Designing a minibinder against a DinB family protein

The surface this binder covers takes in the target's N-terminus and adjoining helix, a helical stretch later in the chain, and a loop and helix near the C-terminus. It mixes hydrophobic and charged side chains. The target is a DinB family protein from a Chloroflexota bacterium, and the binder has 67 residues in three helices.

Target sequence: MITDLEEFIKYFHGQRRRTQWVVDAVPQEKADWRPWPGEPSPAEIICRLAAGHLMYATVVAHDYWFVEDYEEATATWEHALNYFHAKTEEALDLLRPLPNSVLKEKRRKLDGNPPAAAWRFLMAMLDHEISSRSLLSTYLMLLNVRQPRMSSLTIEAVRAALKEDRTASQ

Starting binder sequence: MTEEELIDEVDEILSEIFHGDEYSLDDYRAVYEFVNMLVRKHPDNKEFKMQREIAKEYVEIKEEEEQ

The predicted pose of the binder on its target:
Amino acid sequence: MITDLEEFIKYFHGQRRRTQWVVDAVPQEKADWRPWPGEPSPAEIICRLAAGHLMYATVVAHDYWFVEDYEEATATWEHALNYFHAKTEEALDLLRPLPNSVLKEKRRKLDGNPPAAAWRFLMAMLDHEISSRSLLSTYLMLLNVRQPRMSSLTIEAVRAALKEDRTASQ
Amino acid sequence: MTEEELIDEVDEILSEIFHGDEYSLDDYRAVYEFVNMLVRKHPDNKEFKMQREIAKEYVEIKEEEEQ
Repeated sequence: MITDLEEFIKYFHGQRRRTQWVVDAVPQEKADWRPWPGEPSPAEIICRLAAGHLMYATVVAHDYWFVEDYEEATATWEHALNYFHAKTEEALDLLRPLPNSVLKEKRRKLDGNPPAAAWRFLMAMLDHEISSRSLLSTYLMLLNVRQPRMSSLTIEAVRAALKEDRTASQ
Repeated sequence: MTEEELIDEVDEILSEIFHGDEYSLDDYRAVYEFVNMLVRKHPDNKEFKMQREIAKEYVEIKEEEEQ
């Protein structure tokens, strides 16, 4: 099943490629733009994304919670991009030497809840990538920047597709 | 819709149900069944197989929360 860390890393690279398409569309002059005061800028989104990857990978590798301060990296789009790539790779480098048995090992949660299998923190890492990409894509829409595509699948469409499939299988 | 487009759509709906507060356990299960259907229709697609495992784990998390 999901007992192969190298297959996880390959899947993550596929997700990162999709994220890169959105990141590549961000106009450099909008790197510190915000839709409202208190909302993150595009530079902050990608730095926070990479810092989160390093955070989750550190929990998986060391059972230890660490959040890097990325404020200096958000100073320019170029700095943010360098941080985004370098810290994501640092996170993946923590994962690469780990034996597959790590995926079932328990890791402590920040909030004192019962520990969870390390695999669940890799799922959180994936989810962080996808949700950050979605937020950045929304920013591009607000900035009237053309994008490759927008998500359109709804729960209603899922249920309709399942109903059609069951009918076709009978 | 292409397999790449479907992979992207599944990623987004998995993120939406997990981050949204308005989704029921039955919604989580519907998404899992949908991904399982995609694996059946596209048996060589490794991304759908990984997404099925993610969807399965999301169902398990939701079940634990509702106990």

All structures here are computed, so every effect on binding is a prediction, not a measurement. Each candidate makes a mutation in the baseline, the best binder so far, and is compared with it.

1. Binder M50, in helix 3, rests against target I2, F8 and Y11. What does the aromatic ring of M50F do here? Prediction: it strongly stabilizes the complex. F50 keeps those neighbors and adds target E7, while binder D8 shifts its salt bridge from target R18 to R17. A broad, rigid ring probably fills this largely hydrophobic patch better than flexible methionine. M50F enters the baseline.

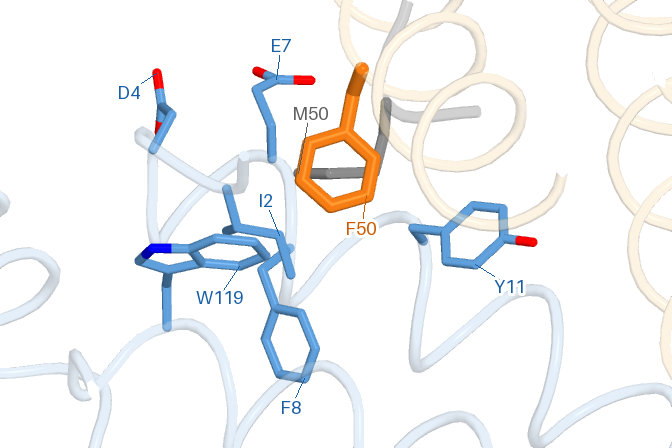
M50F beside target I2, E7, F8 and Y11, with the old side chain gray, the new one orange and target residues blue. In every panel, a dashed line is a polar contact in that particular model; only those that persist from model to model count as bonds in the text.

2. Binder F50 now lies among target I2, E7, F8 and Y11. How does F50L, smaller but still hydrophobic, compare? Prediction: the candidate binds far worse. L50 reaches only target Y11, and binder S15 loses a hydrogen bond to target R133. With methionine and leucine both trailing phenylalanine, the patch seems to reward size and shape beyond simple hydrophobicity. F50 stays.

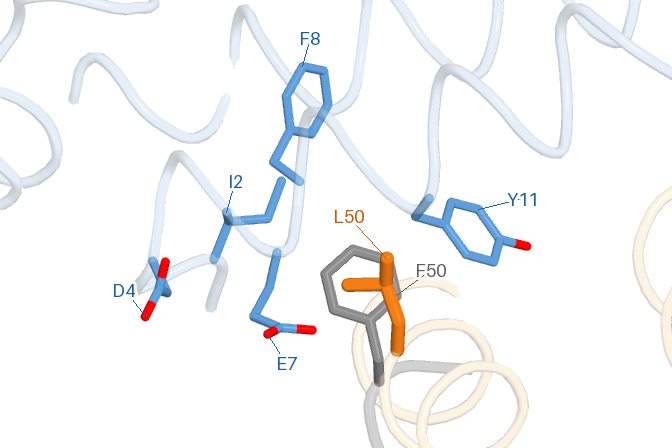
F50L with target I2, E7, F8 and Y11.

3. In helix 1, binder D11 touches target Y11 and makes a backbone hydrogen bond with target Q15. What follows from D11S? Prediction: the candidate ranks higher. S11 keeps the same contacts, so they do not explain the gain. Farther away, binder E53 moves from target M1 to I2 and T3. A small neutral side chain may be easier to shield from water than a carboxylate. D11S joins M50F in the baseline.

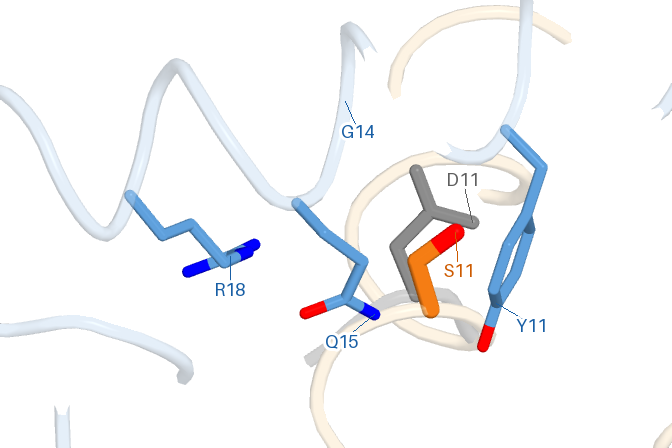
D11S with target Y11, G14, Q15 and R18.

4. Binder E12, in helix 1, forms a salt bridge with target R18 and lies against target M150 and S151. What happens when E12Q removes its charge? Prediction: binding is about the same. Q12 keeps these neighbors and hydrogen bonds to R18, which suggests that a neutral polar group can stand in for the acid. The baseline keeps E12.

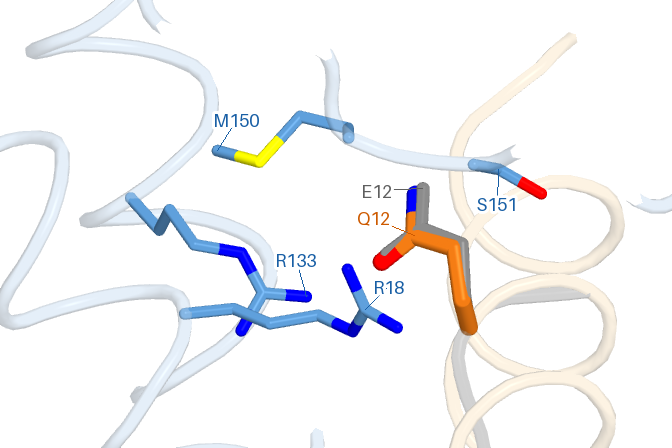
E12Q with target R18, M150 and S151.

5. Binder E53, in helix 3, touches target I2 and hydrogen bonds to both the backbone and side chain of target T3. How does the charge reversal E53K fare? Prediction: it destabilizes the complex. K53 still hydrogen bonds to T3 but loses the backbone bond and the packing. A positive charge may be unwelcome so near the target's N-terminus. E53 is retained.

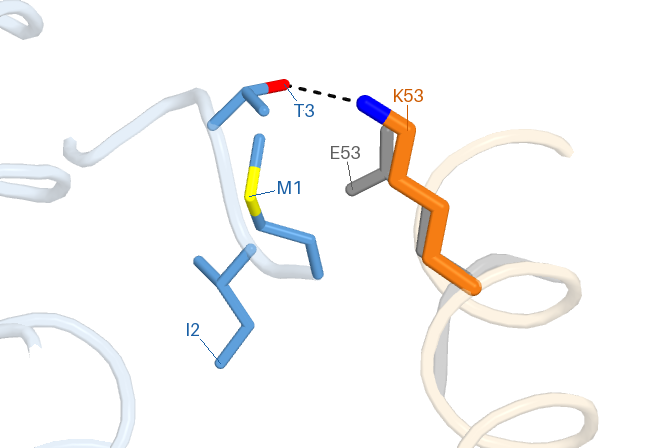
E53K with target M1, I2 and T3.

6. From helix 1, binder E9 reaches a target loop, hydrogen bonding to S151 and the backbone of S152 and L153. What comes of trimming it with E9A? Prediction: the mutation is tolerated, without a gain. A9 keeps only a contact with target L153. The lost hydrogen bonds may be worth little more than the bonds to water that replace them. The baseline is unchanged.

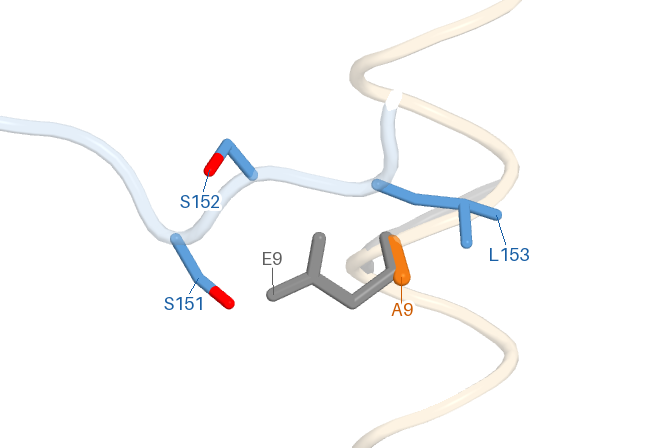
E9A with target S151, S152 and L153.

7. Binder F18, in helix 1, leans on target D127. What does the larger ring of F18W do? Prediction: the candidate ranks level with the baseline. W18 hydrogen bonds to D127 and also touches target I130. These added contacts bring no evident benefit, perhaps because D127 is equally well served by water. The mutation is not carried forward.

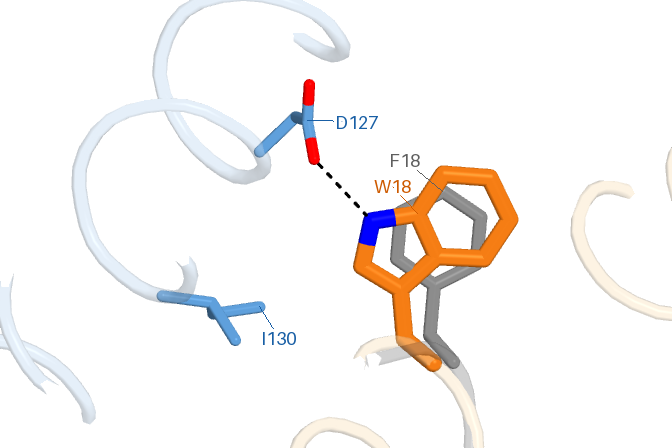
F18W with target D127 and I130.

8. Return to binder E53, which touches target I2 and hydrogen bonds to target T3. What if E53H puts an imidazole ring there? Prediction: the mutation is expected to hurt. H53 only grazes target M1 and T3, without the hydrogen bonds. Like lysine, histidine is sizable and lacks a negative charge, a combination that may suit this spot poorly. E53 stays.

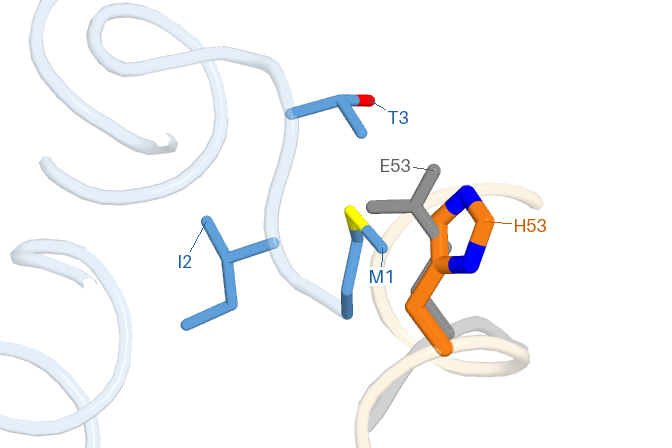
E53H with target M1, I2 and T3.

9. The ring of binder F18 sits against the acidic target D127. How does the complex respond to F18E? Prediction: its stability hardly changes. E18 places a negative charge close to D127, which would ordinarily be repulsive. Water may screen the two charges, and the lost ring apparently contributes little. The baseline keeps F18.

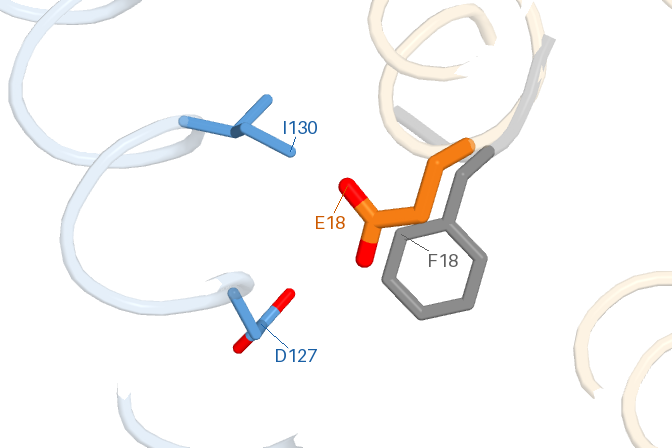
F18E with target D127 and I130.

10. In helix 2, binder D26 meets target R159 through a backbone hydrogen bond. What is the effect of D26Y? Prediction: the candidate binds about as well as the baseline. Y26 lies against R159 and hydrogen bonds to it. Aromatic rings often pair well with arginine, but this one may merely compensate for the lost negative charge. D26 remains.

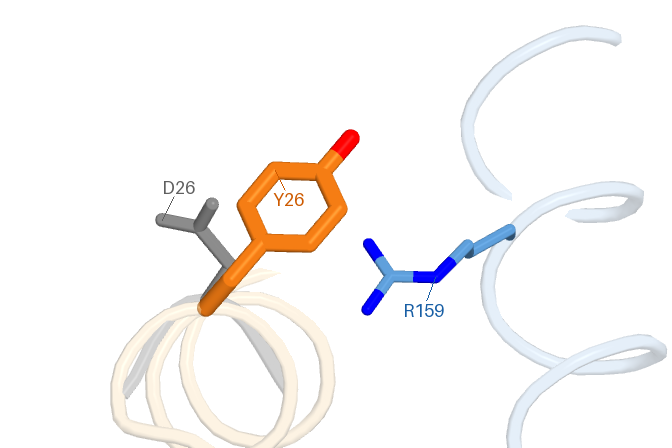
D26Y with target R159.

11. Binder K41, in helix 2, forms a salt bridge with target D165. Where does the hydrophobic substitution K41L rank? Prediction: neither clearly higher nor lower. L41 has no lasting contact with the target. The bridge may be dispensable because binder R40 also pairs with D165. The mutation is set aside.

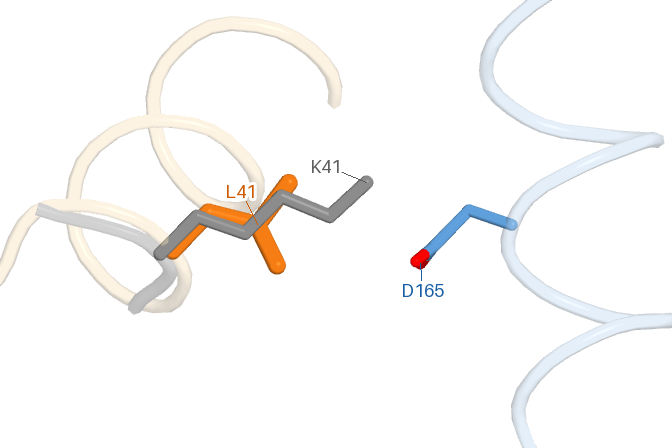
K41L with target D165.

12. Binder E33, also in helix 2, touches target L162 and pairs its charge with target R166. What does E33F change? Prediction: it is expected neither to help nor to hurt. F33 keeps the L162 contact and gives up the salt bridge. Hydrophobic contact might offset that loss, or the bridge might be weak to begin with. E33 is kept.

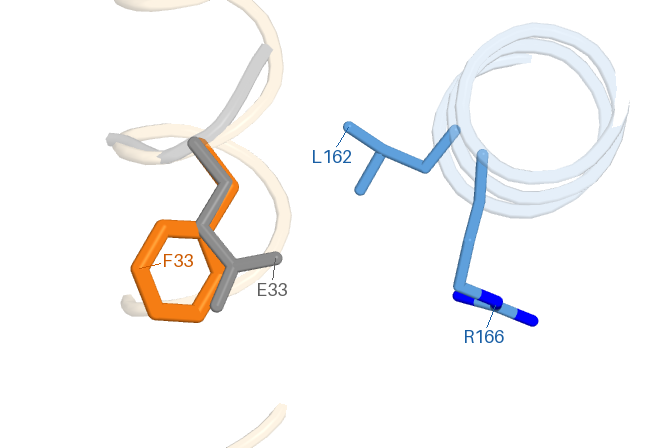
E33F with target L162 and R166.

13. Consider binder E53 again, with its contact to target I2 and hydrogen bonds to target T3. What if E53A leaves only a methyl group? Prediction: the mutation is tolerated, ranking about the same. A53 merely brushes target M1. Lost hydrogen bonds alone therefore cannot explain the lysine and histidine results; those residues more likely bring a penalty of their own, through bulk or possible positive charge. The baseline stands.

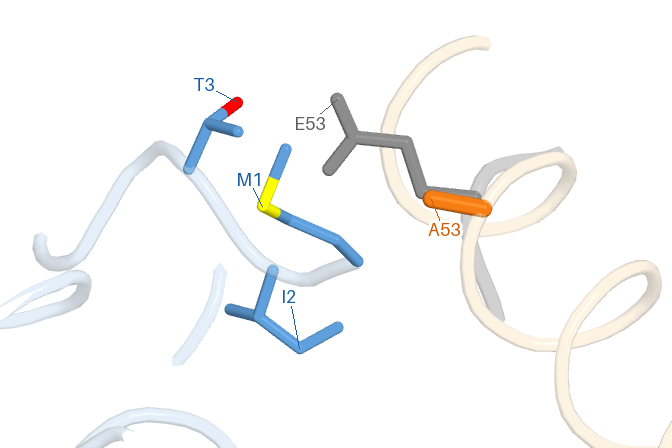
E53A with target M1, I2 and T3.

14. Binder L14, in helix 1, rests on target Y11. How does L14F, offering ring against ring, perform? Prediction: it severely destabilizes the complex. F14 still touches Y11, but binder F18 loses target D127, and binder H19 loses its contact with target S131 and its hydrogen bond to target S134. The bulkier side chain plausibly shifts how helix 1 sits. L14 stays.

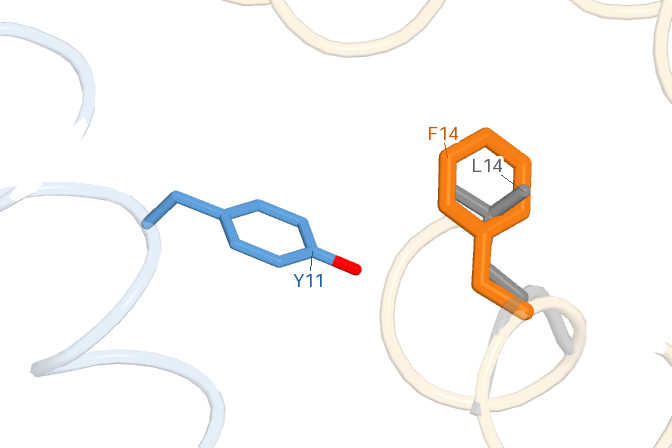
L14F with target Y11.

15. Binder F18 offers target D127 an uncharged ring. What happens when F18K supplies a positive charge? Prediction: binding is essentially unchanged. K18 forms a salt bridge with D127, while binder E53 moves from target I2 and T3 back to M1. Since aromatic, acidic and basic residues all rank alike, binder position 18 seems to contribute little. F18 remains in the baseline.

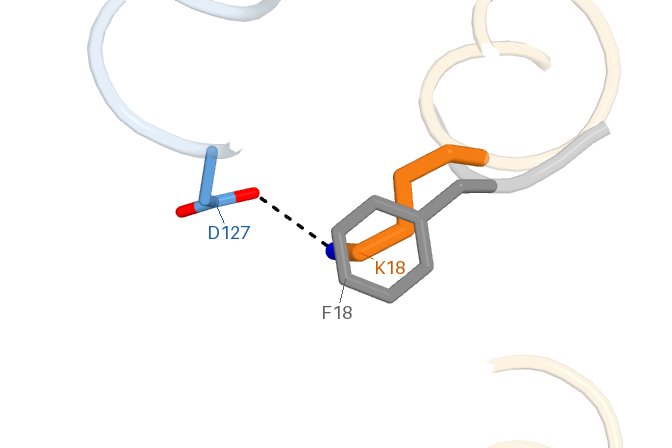
F18K with target D127.

16. Binder L14 presents a branched hydrocarbon to target Y11. What about the long, charged side chain of L14K? Prediction: the mutation is highly damaging. K14 touches Y11 and hydrogen bonds to it, and new contacts appear nearby, but binder S15, F18 and H19 lose contacts with target R133, D127 and S131, respectively. As with phenylalanine, the changes spread along helix 1, suggesting that leucine helps seat it. L14 is retained.

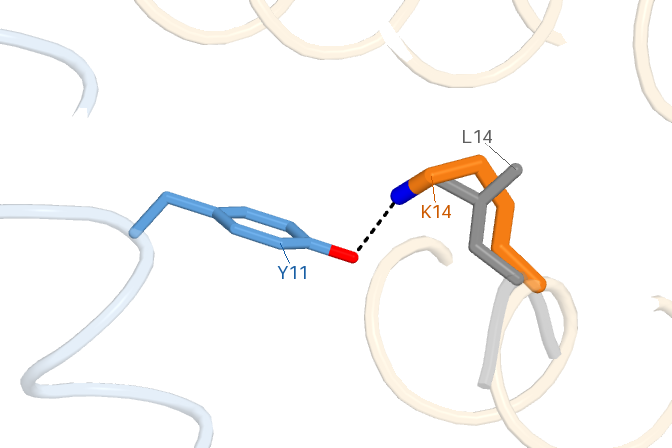
L14K with target Y11.

17. Binder D26, in helix 2, has a backbone hydrogen bond with target R159. What does D26E do by lengthening the side chain by one carbon? Prediction: the candidate ranks about the same. E26 makes only a glancing contact with R159. Together with the tyrosine result, this suggests that little depends on the side chain here. The baseline keeps D26.

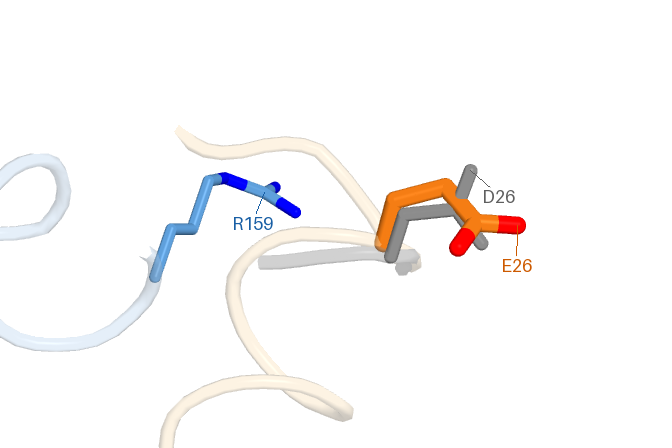
D26E with target R159.

The best design overall is D11S/M50F. It is predicted to bind far better than the starting binder, and its interface is modeled with confidence.

Final binder sequence: MTEEELIDEVSEILSEIFHGDEYSLDDYRAVYEFVNMLVRKHPDNKEFKFQREIAKEYVEIKEEEEQ

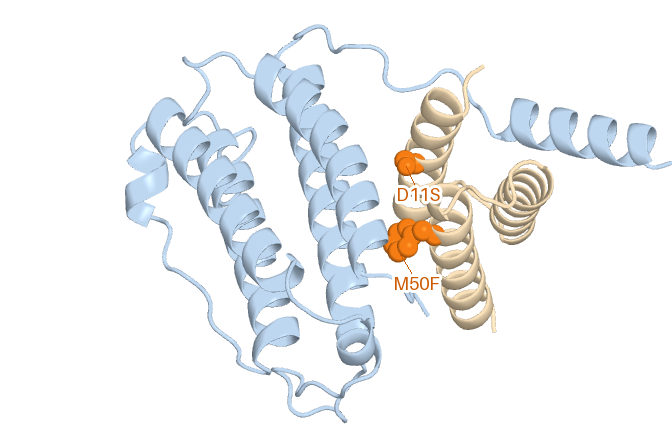
The whole final complex, with the target pale blue, the binder pale orange and the D11S/M50F side chains as orange spheres.

What, then, does this target want from a binder? The predictions favor a close fit around target Y11. At binder position 50, they prefer phenylalanine, spanning target I2, E7, F8 and Y11, to methionine or leucine. At binder position 14 they prefer leucine, and at position 11, small neutral serine over aspartate.

The predictions are permissive at binder positions 9, 12, 18, 26, 33 and 41, where gaining or losing hydrogen bonds or salt bridges makes little difference, at least one mutation at a time. They favor avoiding a smaller side chain at position 50, an aromatic ring or positive charge at position 14, and lysine or histidine at position 53, where either glutamate or alanine suits the target's N-terminus.